Researcher: The surface in question is a patch of helix, strand and loop on a bacterial BrnT family toxin, covered by an 89-residue minibinder.

The target sequence is MDYEWDPRKAAHNLSKHGVDFADAVVALEDENALTIEDRDSGELRFKTLGMGPYLKVLYVVHAERGNNRIRIISARRATRREIRQYYQGLDHHG

The starting binder is MSPVEEFARELRRRIEENPSRVSLKIFRIALRIAKRIKERDPEEGREFLRILLEVLREFMRFARSSGVDVEEKLREASEIEREAYEALR

The predicted pose of the binder on its target:
Amino acid sequence: MDYEWDPRKAAHNLSKHGVDFADAVVALEDENALTIEDRDSGELRFKTLGMGPYLKVLYVVHAERGNNRIRIISARRATRREIRQYYQGLDHHG
Amino acid sequence: MSPVEEFARELRRRIEENPSRVSLKIFRIALRIAKRIKERDPEEGREFLRILLEVLREFMRFARSSGVDVEEKLREASEIEREAYEALR
């Protein structure tokens, strides 16, 4: 899986949300991440809740391209509600 | 409070509420992350591993005392514990 992003968007995201896109990659590689399609974009986009490198759940917006490429668009820390959703997904397996 | 301390506090809370609903997947995720941190900063990674071991042992203690069928979870937890000790070397 290859990850890519606009360096200017990465810098803006770090300034705005305090999240490095490199950390978002860790969240996208989380085997237990929750991913849904983002219906509000004209581009095919996805929203992922995944565990980041400092044990914080991240919310990552990304576009998937053919040939195992992922473009990261934005990343932020998950809200309390989103964290509960992530943990409930883990509890599902029993 | 550090990220690992925040993680430990939240996971302890969930364990105390209902250990039978705690997924061992969260411990496997934490173990993977701790190993990656250790590759870049061995002392930070070892500290994460020590805290992970503390919480994992608390999980096993609470699960044994719960009176719920948790033998498969305890077996998995013991395996994760062994892997964490190997990573500390």

How do they meet?

Modeller: The binder's Phe7, Ala30, Ile33 and Phe48 gather around the target's Leu55, while its Arg14, Ser23 and Ile26 meet the target helix bearing Tyr87, Leu90 and Asp91. All structures and shifts in binding here are computed, not measured.

Researcher: The first step changes the binder's proline 3 to leucine. What happens?

Modeller: Computed binding goes down. Proline, in helix 1, rests against the target's Tyr54, but the leucine variant cannot be placed reliably on the target. Proline's compact, rigid ring may suit the start of this helix.

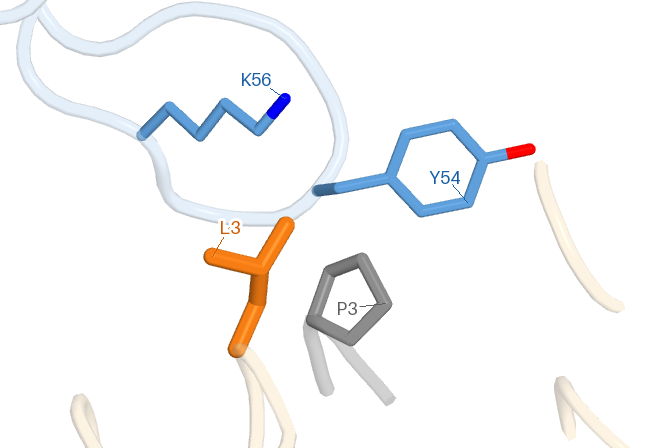
Proline 3 to leucine, with the old side chain gray, the new one orange, and the target's Tyr54 and Lys56 blue. Only one of the repeated predictions is pictured each time, with dashes for its possible hydrogen bonds; the text follows the consensus of the predictions, so the two can differ.

Researcher: What about leucine 24 to valine, in helix 2?

Modeller: Predicted binding holds level. Neither side chain keeps a contact with the target. Elsewhere, the target's Asp91 trades its salt bridge with binder Arg14 for a hydrogen bond with the backbone of binder Ser23.

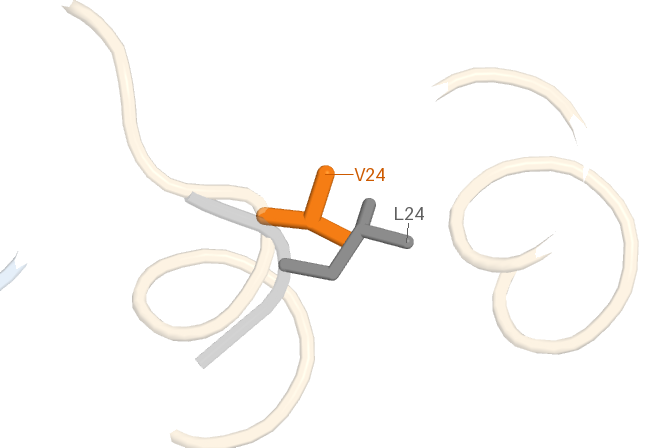
Leucine 24 to valine, with no target residue close enough to draw.

Researcher: And serine 23 to tyrosine, in the adjoining loop?

Modeller: That is predicted to bind worse, so the starting design remains the running best. Serine sits against the target's Leu90, whereas tyrosine leaves the binder's placement uncertain, perhaps because the ring needs too much room.

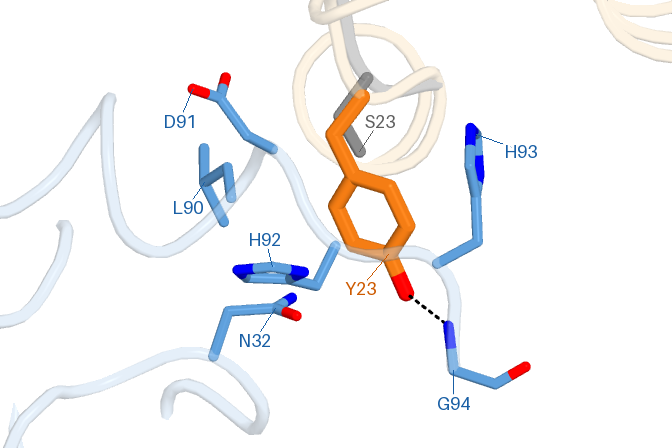
Serine 23 to tyrosine, near the target's Leu90, Asp91 and His93.

Researcher: How does isoleucine 33 to glutamine fare, in helix 2?

Modeller: Computed binding goes up, and this becomes the running best. Isoleucine offers only nonpolar contact with the target's Pro53 and Leu55. Glutamine still touches Leu55 and hydrogen-bonds to the target backbone at Gly52, Tyr54 and Leu55. An amide can both donate and accept hydrogen bonds, which probably suits this stretch of backbone. The binder's Arg13 and Arg14 also gain contacts with the target helix.

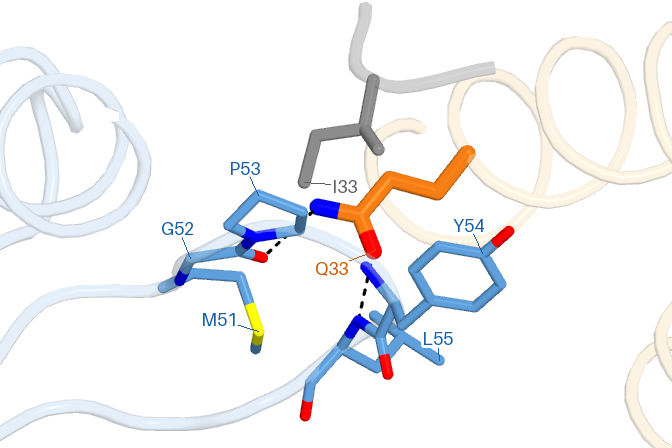
Isoleucine 33 to glutamine, beside target residues Met51 through Leu55.

Researcher: Next is arginine 9 to glutamate, in helix 1.

Modeller: Computed binding hardly moves, and arginine stays. It lies near the target's similarly charged Arg80, while glutamate finds no lasting partner. Any relief from repulsion may be offset as binder Arg13 and Arg14 lose their new contacts.

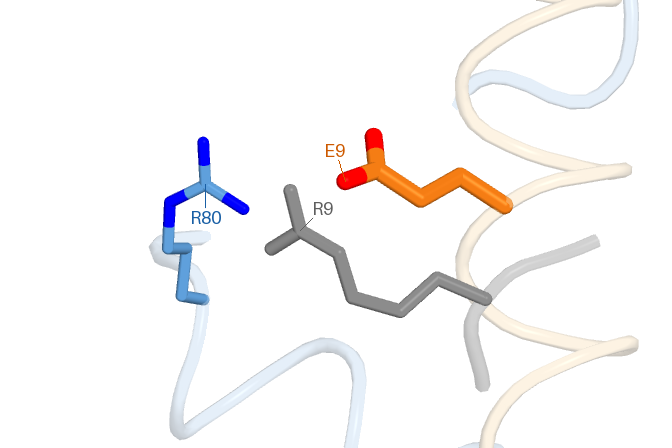
Arginine 9 to glutamate, near the target's Arg80.

Researcher: What does serine 20 to valine do?

Modeller: It leaves predicted binding about the same and is not kept. Neither residue engages the target from this loop.

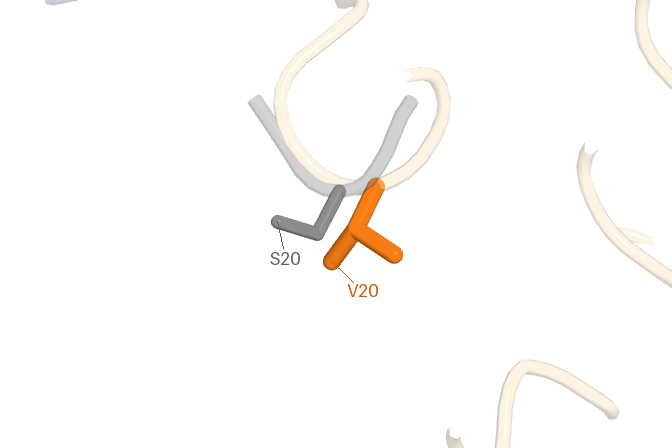
Serine 20 to valine, with no target residue within drawing range.

Researcher: And isoleucine 29 to arginine, in helix 2?

Modeller: Modelled binding is essentially unchanged, so isoleucine remains. It only grazes the target's Asn32, Met51, Leu55 and Tyr86. Arginine forms a salt bridge with target Asp30 and hydrogen bonds to the target backbone at Val26 and Met51. The cost of immobilising a long, charged side chain and stripping its water may cancel those gains.

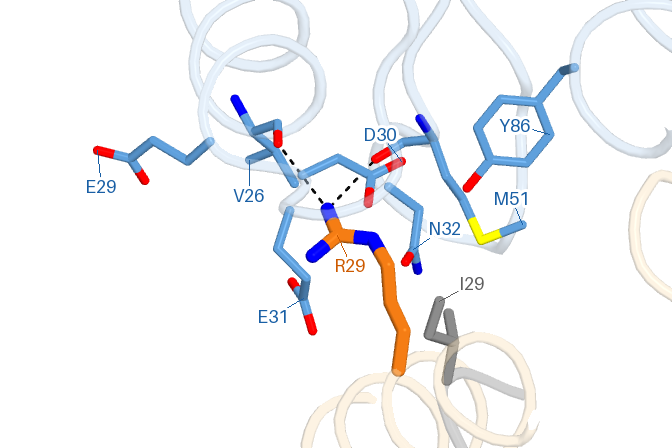
Isoleucine 29 to arginine, with the target's Val26, Asp30, Asn32 and Met51.

Researcher: What follows from phenylalanine 48 to arginine, in helix 3?

Modeller: Computed binding goes down sharply, and the change is dropped. Phenylalanine leans on the target's Leu55; with arginine, no dependable arrangement of the complex emerges. A charge is probably poorly tolerated in this nonpolar cluster.

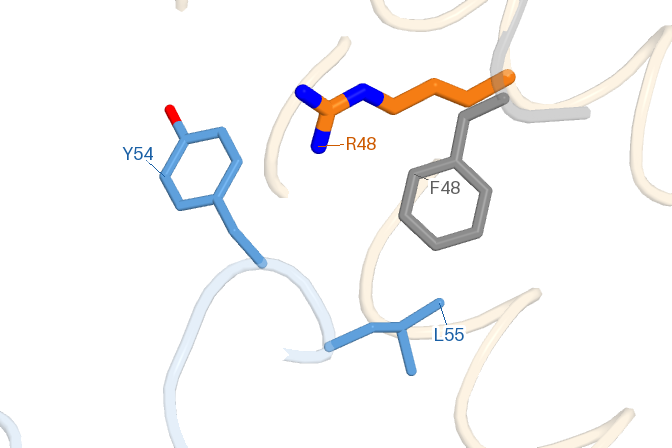
Phenylalanine 48 to arginine, overlaid on the earlier design's pose beside the target's Tyr54 and Leu55.

Researcher: How about arginine 40 to lysine, in helix 2?

Modeller: It is predicted to bind about as well, and the running best stands. Arginine touches and hydrogen-bonds to the target's Tyr54. Lysine does neither, suggesting that those contacts contribute little.

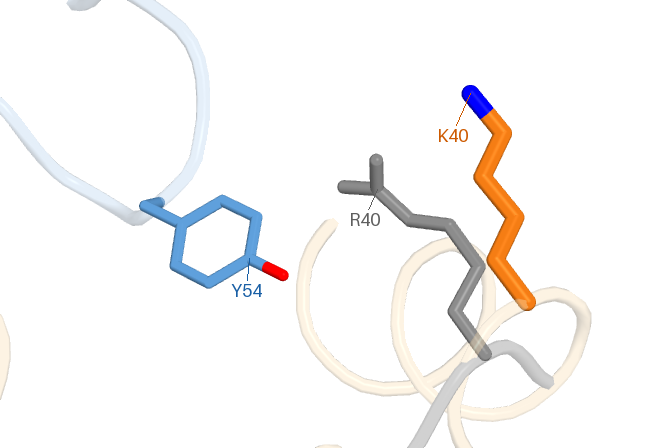
Arginine 40 to lysine, near the target's Tyr54.

Researcher: The next step is phenylalanine 48 to tyrosine.

Modeller: This variant is predicted to bind better and is carried forward. The ring keeps its contact with the target's Leu55 and now meets target Tyr54, whose backbone it also hydrogen-bonds. Binder Glu44 settles against Tyr54 too. Unlike arginine, tyrosine preserves the aromatic ring while adding a polar tip, a likely reason for the gain.

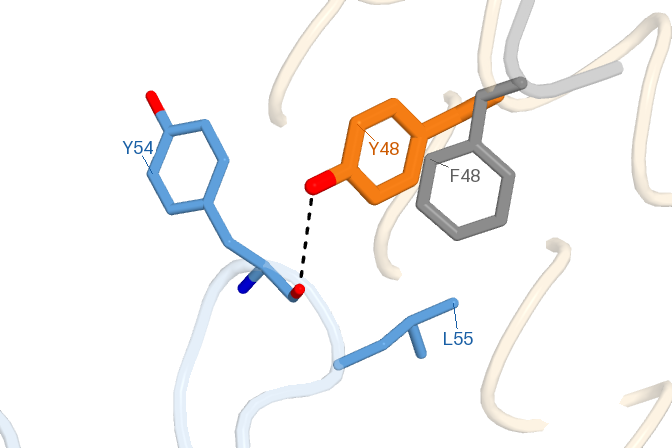
Phenylalanine 48 to tyrosine, beside the target's Tyr54 and Leu55.

Researcher: And arginine 40 to asparagine?

Modeller: Computed binding stays level, and arginine is retained. By now it only brushes the target's Tyr54, so little seems lost when the shorter asparagine makes no stable contact.

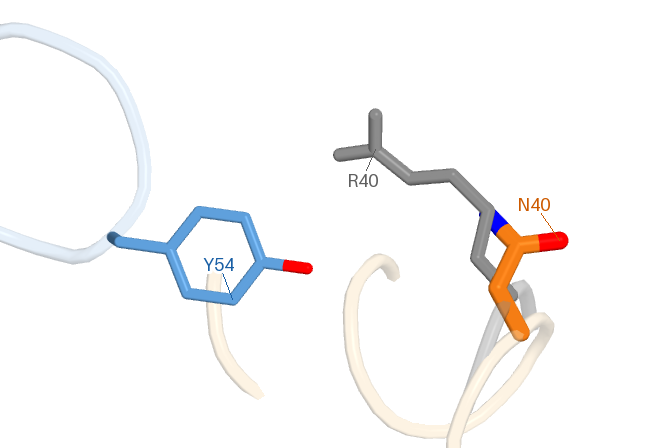
Arginine 40 to asparagine, near the target's Tyr54.

Researcher: What comes of valine 4 to leucine, in helix 1?

Modeller: Computed binding goes up, and Leu4 joins Gln33 and Tyr48 in the running best. Both side chains merely skim the target's Leu55, so the local contacts do not explain it. Elsewhere, binder Pro3 and Lys25 gain contact with target Arg77 and His93, while binder Phe7 and Arg14 lose packing against target Tyr87 and Asp91, respectively.

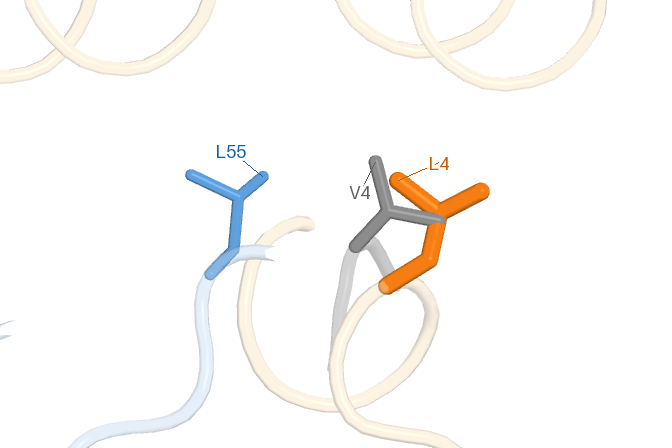
Valine 4 to leucine, near the target's Leu55.

Researcher: Then tyrosine 85 to arginine, in helix 4?

Modeller: There is no appreciable shift in predicted binding, and tyrosine stays. Neither residue has a regular partner on the target.

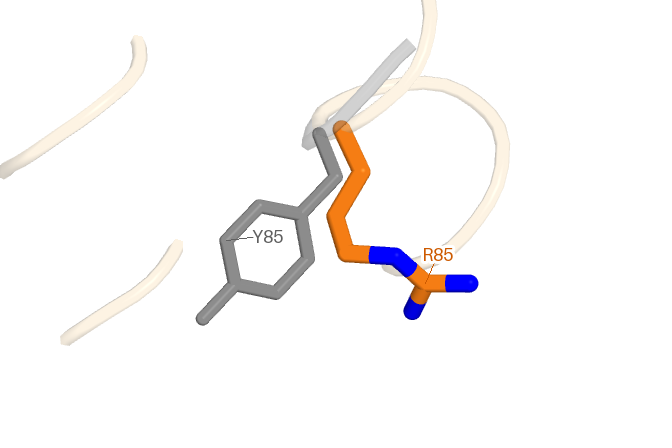
Tyrosine 85 to arginine, with no target residue near enough to show.

Researcher: What about glutamine 33 to histidine?

Modeller: Histidine is predicted to bind worse, so glutamine is kept. The ring touches the target's Met51 and Leu55 and retains the backbone hydrogen bond to Gly52, but those to Tyr54 and Leu55 disappear. A rigid ring apparently cannot match the amide's geometry.

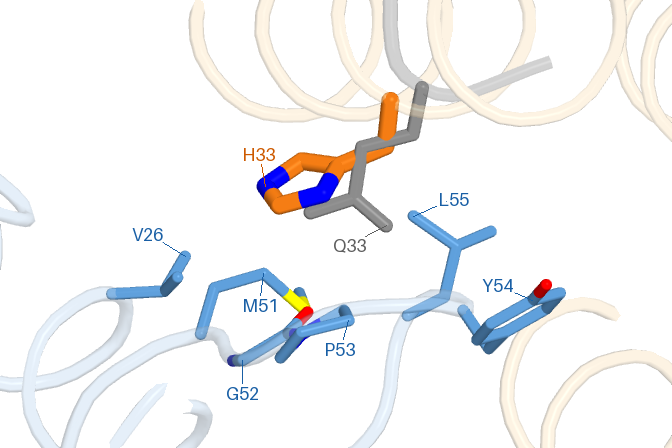
Glutamine 33 to histidine, with target residues Val26 and Met51 through Leu55.

Researcher: And isoleucine 51 to valine, in the binder's helix 3?

Modeller: Computed binding is much the same, and the change is set aside. Neither side chain holds on to the target, though binder Lys25 loses touch with target His93.

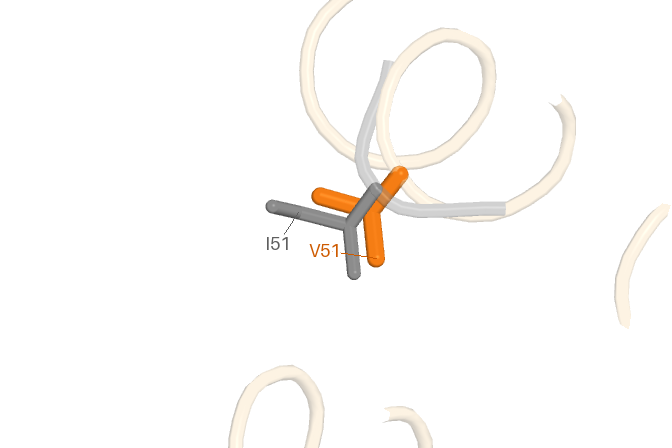
Isoleucine 51 to valine, with no target residue close enough to appear.

Researcher: How does serine 2 to arginine fare?

Modeller: Predicted binding is flat, so serine remains. From the binder's opening loop it lightly touches the target's Arg77, and arginine makes no persistent contact.

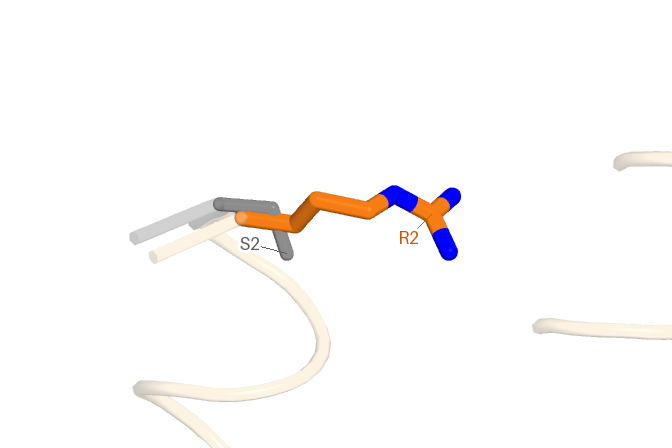
Serine 2 to arginine, with no target residue in drawing range.

Researcher: What happens with phenylalanine 7 to isoleucine, in helix 1?

Modeller: It is predicted to bind far worse and is discarded. Isoleucine still meets the target's Leu55 and even reaches Tyr87, so its own contacts do not explain the drop. However, binder Pro3, Glu6 and Gln33 lose contact with target Arg77, Ile83 and Pro53, respectively. Swapping a flat ring for a branched side chain may alter how the binder sits.

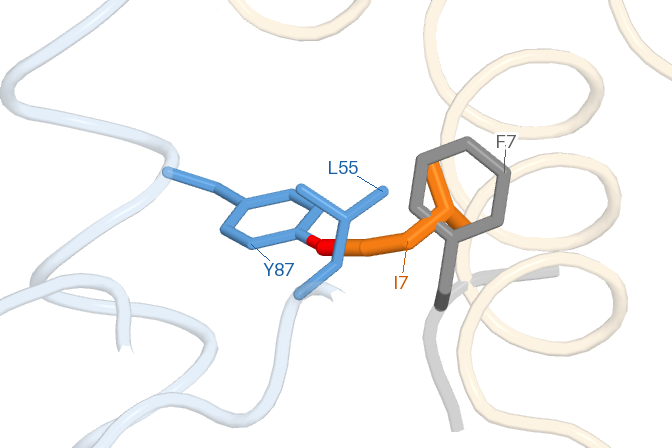
Phenylalanine 7 to isoleucine, with the target's Leu55 and Tyr87.

Researcher: And glutamine 33 to isoleucine, the residue it started as?

Modeller: Computed binding goes down steeply, and glutamine stays. Isoleucine touches the target's Leu55, but its side chain cannot hydrogen-bond to the backbone there. The binder's Pro3, Glu6 and Leu11 also lose contacts. Together with the histidine step, this suggests that the backbone hydrogen bonds help anchor the binder.

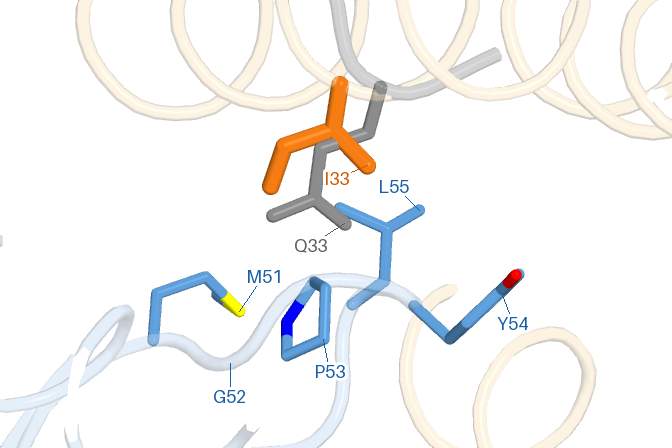
Glutamine 33 to isoleucine, beside target residues Met51 through Leu55.

Researcher: Which design is best overall?

Modeller: The one combining isoleucine 33 to glutamine, phenylalanine 48 to tyrosine and valine 4 to leucine. It is predicted to bind far better than the start, with a confidently modelled interface.

Its sequence is MSPLEEFARELRRRIEENPSRVSLKIFRIALRQAKRIKERDPEEGREYLRILLEVLREFMRFARSSGVDVEEKLREASEIEREAYEALR

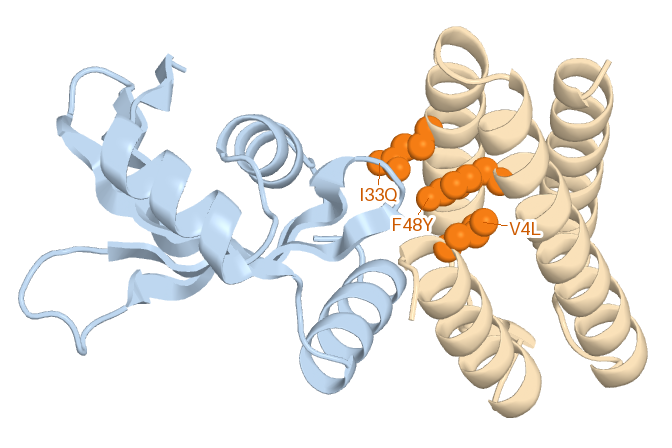
The whole final complex, with the target pale blue, the binder pale orange and the side chains that differ from the start as orange spheres.

Researcher: So what does this target want from a binder?

Modeller: The predictions favor nonpolar packing around the target's Leu55, combined with hydrogen bonds to the neighbouring backbone. On the binder, that means phenylalanine's ring at 7, glutamine's amide at 33 and tyrosine's ring and hydroxyl at 48, with leucine preferred at 4 for less clear reasons. Along the target helix, binder Leu11 and Ile26 cover Tyr87, and binder Glu10 and Arg14 pair with Arg84 and Asp91, though no step tests those positions.

The predictions argue against arginine at binder position 48, isoleucine at 7, histidine or isoleucine at 33, leucine in place of Pro3 and bulky tyrosine in place of Ser23. Changes with little or no target contact mostly leave computed binding alone, and even a new salt bridge, as at position 29, need not raise it.